Mutational analysis of an antibody Fv designed against the PARP1 WGR domain

The target was the WGR domain of chicken poly [ADP-ribose] polymerase 1 (PARP1): SAHVFEKGGKIFSATLGLVDIVKGTNSYYKLQLLEDDRESRYWVFRSWGRVGTVIGSNKLEQMPSKEDAVEHFLNLYEEKTGNSWHSKNFTKYPKKF

The starting Fv, with each chain numbered sequentially, was: VH: EVQLVQSGAEVKKPGESLKISCKGSGYKSTGNGFGWVRQMPGKGLEWMGMIFLASSKTYYSEKFKVQVTISADKSISTAYLQWSSLKASDTAMYYCARTSPTNPNVYAYWGQGTLVTVSS VL: DIVMTQTPLSLSVTPGQPASISCRSSQSLVYGFGEAYLHWYLQKPGQSPQLLIYEVSNRASGVPDRFSGSGSGTDFTLKISRVEAEDVGVYYCMQSRNFPLTFGQGTKVEIK

Co-folded model of the target and the binder:
């Protein structure tokens, strides 16, 4: 089994939403960094789709190290939101979560 | 925009050493991988190995593992491929390739190639 | 090591006609829930390889929709619905499921 990675008081998990009122869509994107309960193994997990539908998919990526997993998580968060994971202020950007 | 610029063509003699480089720009230097791919004249692509920048972990094809050394300098986003003693059979085109920031499982960006010619 | 076998190794196509390239792996390329770790590259004459399709069926940025990928587990197909002159080159499949990463032999696509 695995658990969500925590470091420095931060839990590496995000659940993001994107609503398009004109098109009537409500999309979600879940992003987690997972650490094996026993061994030094790390994954980045993603789940995405449309709320209330069967539209969506999942992806689980094993990473070669903790450092590589953290960097991948940070890059994904920034791609999806336009914000740094470490930022104290969140800015909503067009077409981003 | 990610760009990979490789060092220039080399003409060498057997027994000489060589270190070629691949400099990335427009890309975060950590958390991503650089790979090296050989293409002998008229032949297909051969994966030689790669380095993950955040951890400095390296992986090699068994064929190349004692033939070359792969390294990187994270501070200047540069990967290296190095021979201690070249052979004529090392004559080939050498490509570097890099994963994207959001997909570590695939080479999204490729350098222009470095032609290495080893002859007496 | 995972062996990647492409067929055919060479393909001569009339412009505007479809083309299909097969790639088979010696082991499953699936990990977890997602698509298999199978990718396609195109090397046009005199150029570096370029990513065409990643993770079986996802087109890389700028790749026309006449290119499509499909497959499962160990058997994968790249299709070009209507071959154009700029599609000439050598197509490679590559797996990234296990180290070492491995390429297929390449399929040279030419215009008749």
């Amino acid at each position: 089994s695995a658990h969500v990675f925590e470091k420095g008081g931060k839990i590496f998990s995000a659940t993001l939403g994107l609503v398009d009122i004109v098109k009537g869509t409500n999309s979600y994107y879940k992003l987690q960094l997972l650490e094996d309960d026993r061994e030094s193994r790390y994954w980045v997990f993603r789940s995405w789709g449309r709320v209330g539908t069967v539209i969506g998919s999942n992806k689980l990526e094993q990473m070669p190290s903790k450092e590589d997993a953290v960097e991948h998580f940070l890059n994904l968060y920034e791609e999806k939101t336009g914000n740094s994971w470490h930022s104290k202020n969140f800015t909503k950007y067009p077409k981003k979560f | 925009e990610v760009q990979l610029v490789q060092s220039g063509a080399e003409v060498k003699k057997p027994g000489e050493s060589l270190k070629i480089s691949c400099k990335g720009s427009g890309y975060k230097s950590t958390g991503n991988g650089f790979g090296w791919v050989r293409q002998m004249p008229g032949k297909g692509l051969e994966w030689m190995g790669m380095i993950f920048l955040a951890s400095s972990k390296t992986y090699y094809s068994e064929k190349f593992k004692v033939q070359v050394t792969i390294s990187a300098d994270k501070s200047i986003s540069t990967a290296y491929l190095q021979w201690s003693s070249l052979k004529a059979s090392d004559t080939a085109m050498y490509y570097c390739a890099r994963t994207s920031p959001t997909n570590p499982n695939v080479y999204a960006y490729w350098g222009q190639g470095t032609l290495v010619t080893v002859s007496s | 090591d995972i062996v990647m076998t492409q067929t055919p190794l060479s393909l001569s196509v009339t412009p505007g006609q479809p083309a299909s390239i097969s790639c088979r792996s010696s082991q499953s390329l699936v990990y977890g829930f997602g698509e298999a770790y199978l990718h396609w590259y195109l090397q046009k004459p005199g150029q570096s390889p370029q990513l065409l399709i990643y993770e079986v069926s996802n087109r890389a940025s700028g790749v026309p929709d006449r290119f499509s990928g499909s497959g499962s587990g160990t058997d994968f197909t790249l299709k070009i619905s209507r071959v154009e002159a700029e599609d000439v080159g050598v197509y490679y499949c590559m797996q990234s499921r296990n180290f070492p990463l491995t390429f297929g032999q390449g399929t040279k696509v030419e215009i008749k």

All structures and binding effects described here were computed, and none was measured.

The first mutant carried light Glu35Asn, at a CDR-L1 position that had no stable target contact. Predicted affinity improved over the starting design, and this mutant became the reference, the best design so far. The asparagine only grazed target Asn58, Lys59 and Leu60, so direct contacts did not readily explain the gain.

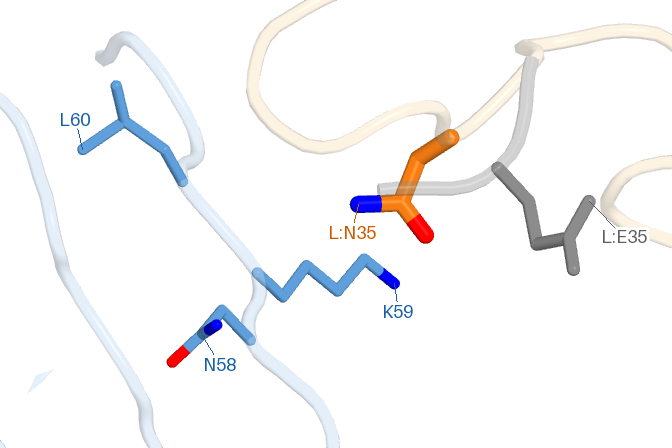
Light Glu35Asn beside target Asn58, Lys59 and Leu60, with the old side chain gray, the new one orange and the target's residues blue. The close-ups each come from a single predicted structure, whose polar contacts are dashed; the text counts only contacts that most of the models share.

Heavy Phe52Trp/Asn103Glu/Asn105Phe was next combined with light Ala36Thr. Heavy Phe52 had rested against target Pro64 and Asp68, heavy Asn103 had grazed target Glu61 and His72, heavy Asn105 had hydrogen-bonded to target Glu61, and light Ala36 had made no lasting contact. Modelled binding improved, and all four mutations entered the reference. Heavy Glu103 formed salt bridges with target Arg46 and Lys59, despite the nearby negative charge of target Glu61, and both new aromatic rings reached target Met63. The backbone of heavy Thr102 also gained a hydrogen bond to target Arg46. Charge pairing and burial of the methionine plausibly helped, although no single mutation could be credited.

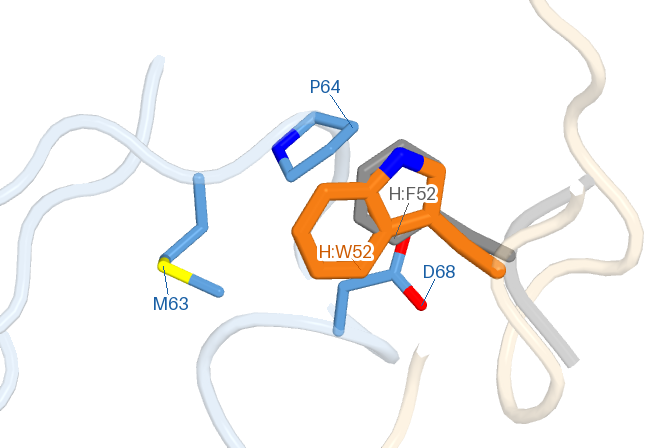
Heavy Phe52Trp with target Met63, Pro64 and Asp68.

Heavy Val106Ile enlarged a CDR-H3 residue that had no persistent contact with the target. With it in place, the binder was predicted to match the reference, which was kept. Isoleucine did not engage the target either, and small contact gains elsewhere brought no evident benefit.

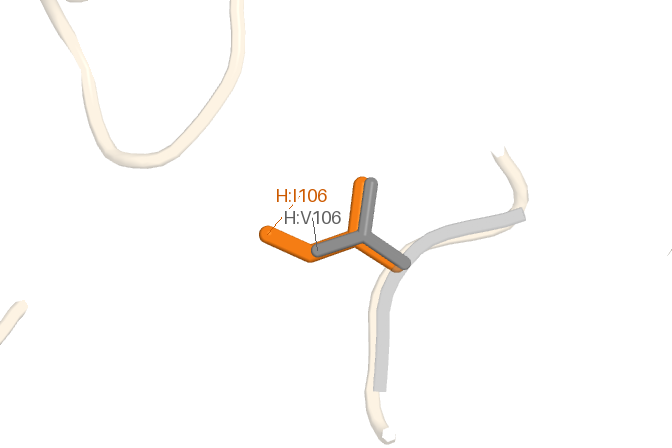
Heavy Val106Ile, with no target residue near enough to draw.

Heavy Asn32Val replaced a CDR-H1 residue that had hydrogen-bonded to target Asp68 and lain against target Glu71. Computed binding deteriorated sharply, and the mutation was dropped. The complex could not be modelled reliably, so new contacts were unknown. Valine branches close to the backbone and may have fitted this loop poorly.

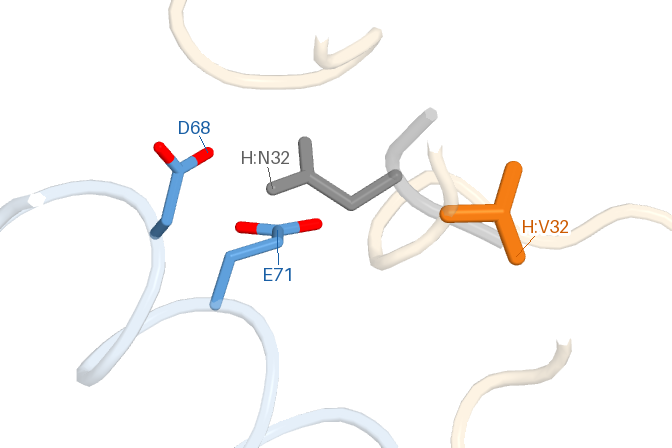
Heavy Asn32Val with target Asp68 and Glu71.

Heavy Asn32Tyr put an aromatic ring in place of the same contact with target Asp68 and Glu71. The model indicated slightly impaired binding, and the reference stood. Tyrosine found no stable partner, and heavy Trp52 lost its contact with target Met63. New backbone hydrogen bonds from heavy Gly31 and Pro101 to target Asn75 and His72, respectively, may have partly compensated.

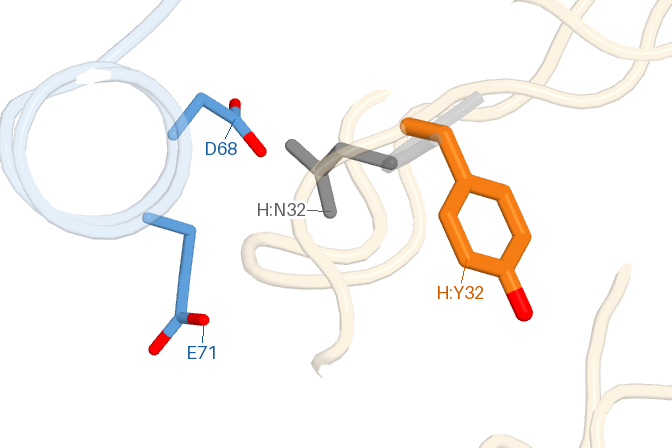
Heavy Asn32Tyr with target Asp68 and Glu71.

Heavy Trp52Tyr/Phe105Tyr/Ala108Lys was paired with light Phe33Tyr. Heavy Trp52 had covered target Met63, Pro64 and Asp68, heavy Phe105 had touched target Met63, and light Phe33 had lain against target Phe45, Asn58 and Leu60; heavy Ala108 had no regular partner. Predicted affinity was retained, and the reference was unchanged. Light Tyr33 kept the phenylalanine's contacts. Neither new heavy-chain tyrosine packed against target Met63, but heavy Tyr105 hydrogen-bonded to the backbone of target Gln62, suggesting an even trade.

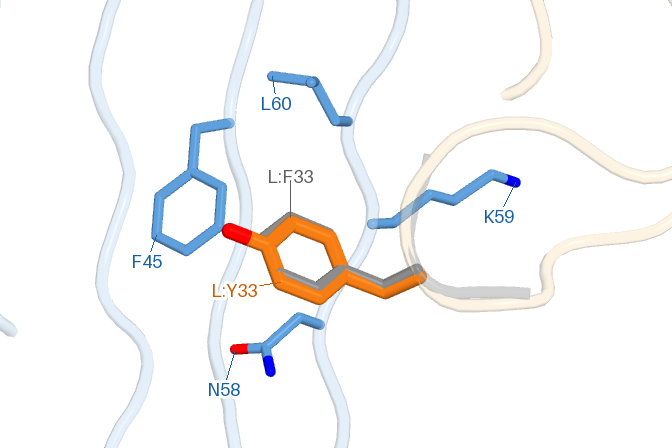
Light Phe33Tyr with target Phe45, Asn58, Lys59 and Leu60.

Another mutant joined heavy Lys57Met/Pro101Gln/Pro104Ala to light Asn35Ser. Heavy Lys57 had contacted target Pro64 and Ser65, heavy Pro101 target Asn75, heavy Pro104 target Glu61, Met63 and His72, and light Asn35 target Asn58 and Lys59. Modelled binding was essentially unaffected, and the set was not adopted. Heavy Met57 and light Ser35 lacked their predecessors' hydrogen bonds to the target backbone, whereas heavy Gln101 gained one at target Asn75. Heavy Ala104 still met target Met63 and His72. Gains here and elsewhere probably balanced the losses.

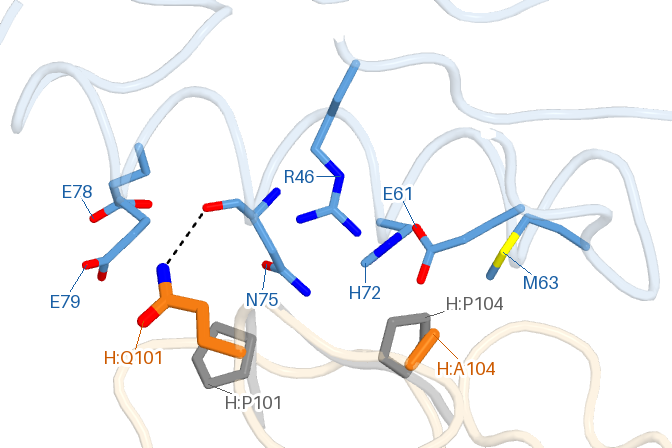
Heavy Pro101Gln/Pro104Ala with target Arg46, Glu61, Met63, His72, Asn75, Glu78 and Glu79.

Heavy Pro101Gly removed the ring that had rested on target Asn75. The resulting binder was predicted to match the reference and did not replace it. Glycine only brushed target His72 and Asn75, implying that the proline's packing contributed little or was offset by new hydrogen bonds from heavy Thr30 and Ala54.

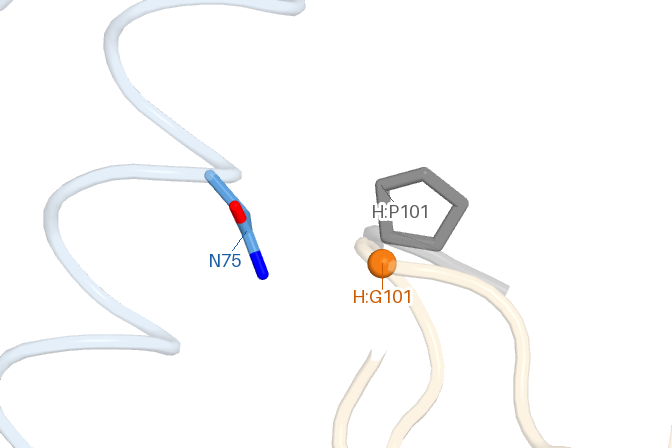
Heavy Pro101Gly with target Asn75.

Heavy Ser55Asn altered a CDR-H2 residue that had hydrogen-bonded to target Asp68 through both backbone and side chain. Computed binding deteriorated greatly, and serine was kept. No dependable binding mode emerged. A small hydroxyl and its adjoining backbone can grip a carboxylate together, a geometry that a larger side chain probably could not reproduce.

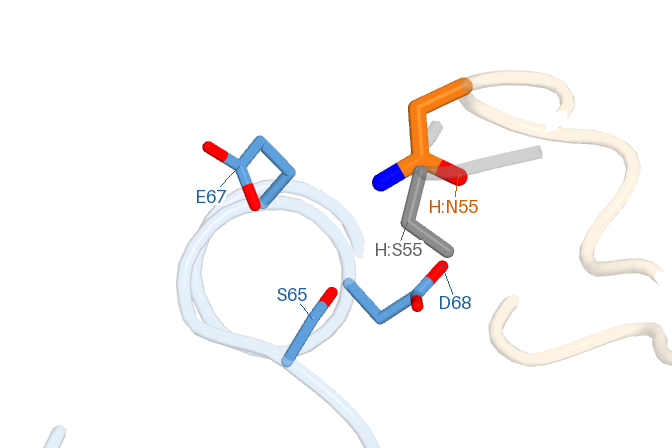
Heavy Ser55Asn with target Ser65, Glu67 and Asp68.

Heavy Ala54Pro/Ser100Gly was tested with light Gly32Ser/Leu101Tyr. Heavy Ala54 had nestled against target Glu67, Asp68 and Glu71, light Gly32 had skimmed target Leu60, and the other two had no sustained contacts. The model indicated severely impaired binding, and the set was discarded. Placement of the binder was uncertain. Proline may have distorted CDR-H2 beside target Asp68, but adding or removing a glycine could also have reshaped a loop.

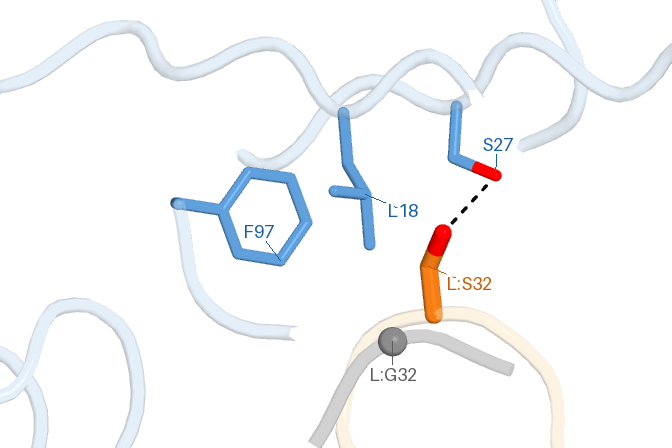
Light Gly32Ser with target Leu18, Ser27 and Phe97, the previous binder superimposed on the new pose.

Heavy Asn32Leu again replaced the asparagine that contacted target Asp68 and Glu71. Predicted affinity was retained, leaving the reference in place. Leucine packed against target Glu71 and His72, so the asparagine's hydrogen bond appeared replaceable. Leucine and tyrosine both branch farther from the backbone than valine, consistent with shape mattering more than polarity here.

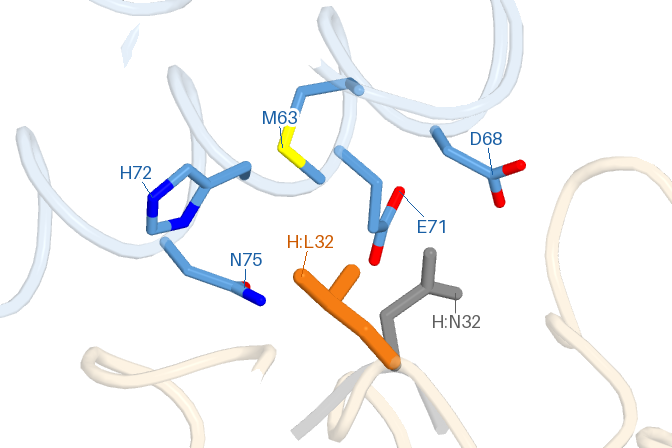
Heavy Asn32Leu with target Met63, Asp68, Glu71, His72 and Asn75.

Heavy Ser55Tyr exchanged the serine bonded to target Asp68 for an aromatic residue. Modelled binding suffered heavily, and the mutation was rejected. As with asparagine, no reliable complex was obtained. Both replacements could donate hydrogen bonds, which suggested that serine's small size was also needed.

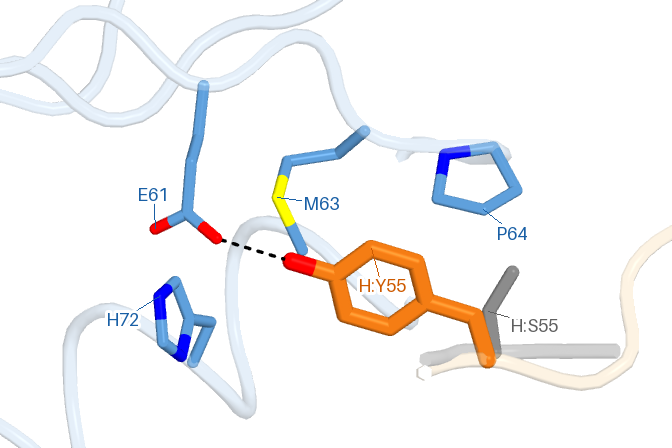
Heavy Ser55Tyr with target Glu61, Met63, Pro64 and His72, the previous binder superimposed on the new pose.

Heavy Gly31Tyr/Asn32Arg/Glu103Asn was combined with light Tyr31Ser. Heavy Gly31 had no stable contact, heavy Asn32 had engaged target Asp68 and Glu71, and heavy Glu103 had paired with target Arg46 and Lys59. Light Tyr31 had hydrogen-bonded to target Trp43 while lying against target Leu60 and Gln62. This binder was predicted to fall far short of the reference and was set aside. Its contacts could not be assigned with confidence. Loss of the salt bridges, loss of the light-chain ring and crowding in CDR-H1 were all possible causes.

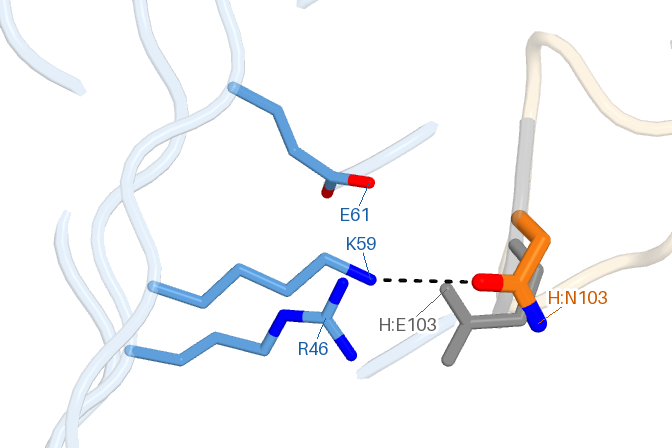
Heavy Glu103Asn with target Arg46, Lys59 and Glu61.

Heavy Ala54Lys/Lys57Trp/Thr102Gln/Pro104Thr changed two loops at once. In CDR-H2, the alanine had touched target Glu67, Asp68 and Glu71, and the lysine target Pro64 and Ser65. In CDR-H3, the threonine had contacted target Arg46, Leu76 and Glu79, and the proline target Glu61, Met63 and His72. Computed binding deteriorated markedly, and none was carried forward. With no trustworthy structure, the cause remained open. Bulk at heavy position 54 may have outweighed any attraction between lysine and the target's acidic helix.

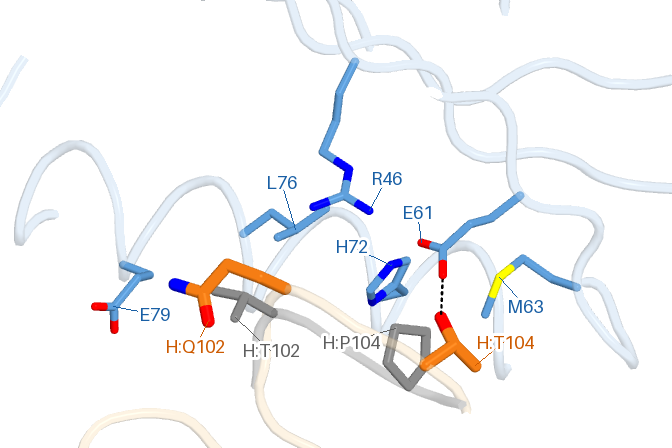
Heavy Thr102Gln/Pro104Thr with target Arg46, Glu61, Met63, His72, Leu76 and Glu79.

Light Leu101Tyr was then made alone, at a CDR-L3 position with no consistent target contact. The model indicated slightly improved binding, and this mutant became the reference. Tyrosine did not engage the target either, but the backbone of heavy Ala54 gained a hydrogen bond to target Asp68, and heavy Phe105 took over from heavy Pro104 against target Glu61. The benefit was presumably indirect, perhaps through loop positioning, and this mutation alone was unlikely to explain the loss in its earlier combination.

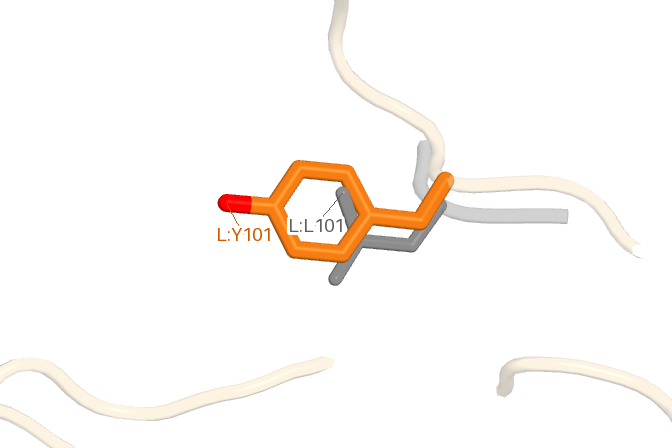
Light Leu101Tyr, with no target residue near enough to draw.

Light Glu55Trp replaced a CDR-L2 residue that had formed a salt bridge with target Lys59. Predicted affinity was retained, and the reference was kept. Tryptophan lay against the same lysine, while heavy Glu103 lost its salt bridge to target Arg46. The new packing and a backbone hydrogen bond from heavy Pro101 to target Asn75 may have made up for the lost charge pairs.

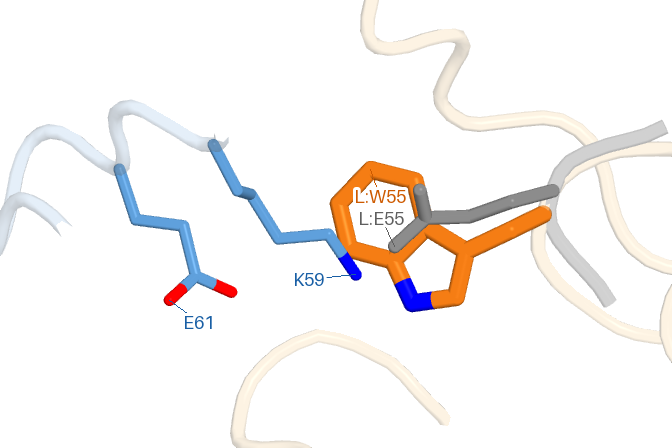
Light Glu55Trp with target Lys59 and Glu61.

The best design overall carried heavy Phe52Trp/Asn103Glu/Asn105Phe and light Glu35Asn/Ala36Thr/Leu101Tyr. It was predicted to bind far better than the starting Fv, with a confidently modelled interface. Its sequence was: VH: EVQLVQSGAEVKKPGESLKISCKGSGYKSTGNGFGWVRQMPGKGLEWMGMIWLASSKTYYSEKFKVQVTISADKSISTAYLQWSSLKASDTAMYYCARTSPTEPFVYAYWGQGTLVTVSS VL: DIVMTQTPLSLSVTPGQPASISCRSSQSLVYGFGNTYLHWYLQKPGQSPQLLIYEVSNRASGVPDRFSGSGSGTDFTLKISRVEAEDVGVYYCMQSRNFPYTFGQGTKVEIK

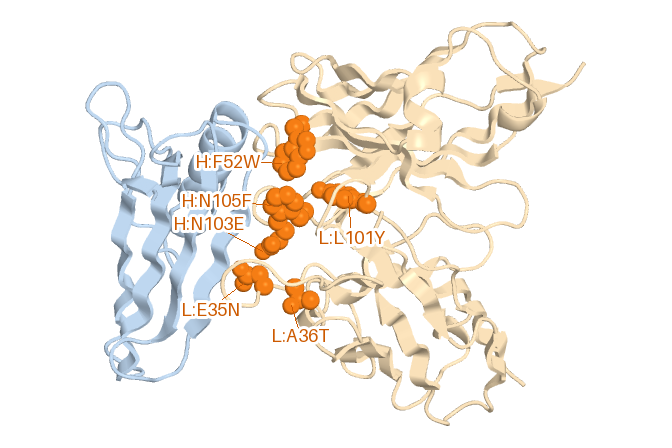
The final complex, with the target pale blue, the binder pale orange and side chains that differ from the start as orange spheres.

Taken together, the predictions favored small residues against the target's acidic helix, with heavy Ala54 and especially heavy Ser55 hydrogen-bonding to target Asp68. As a group, they favored aromatic rings at heavy positions 52 and 105, around target Met63, and a carboxylate at heavy position 103, paired with target Arg46 and Lys59. Heavy Thr102 and Pro104 added packing against the target helix. On the light chain, the aromatic Tyr31 and Phe33 covered the target strands around Leu60, asparagine was preferred to glutamate at position 35, and tyrosine was slightly preferred at position 101. Heavy positions 101 and 106 and light position 55 tolerated the substitutions tried. The predictions argued against larger residues at heavy position 55 and valine at heavy position 32. Less certainly, because these came only in combinations, they also argued against proline or lysine at heavy position 54 and against removing heavy Glu103 or light Tyr31.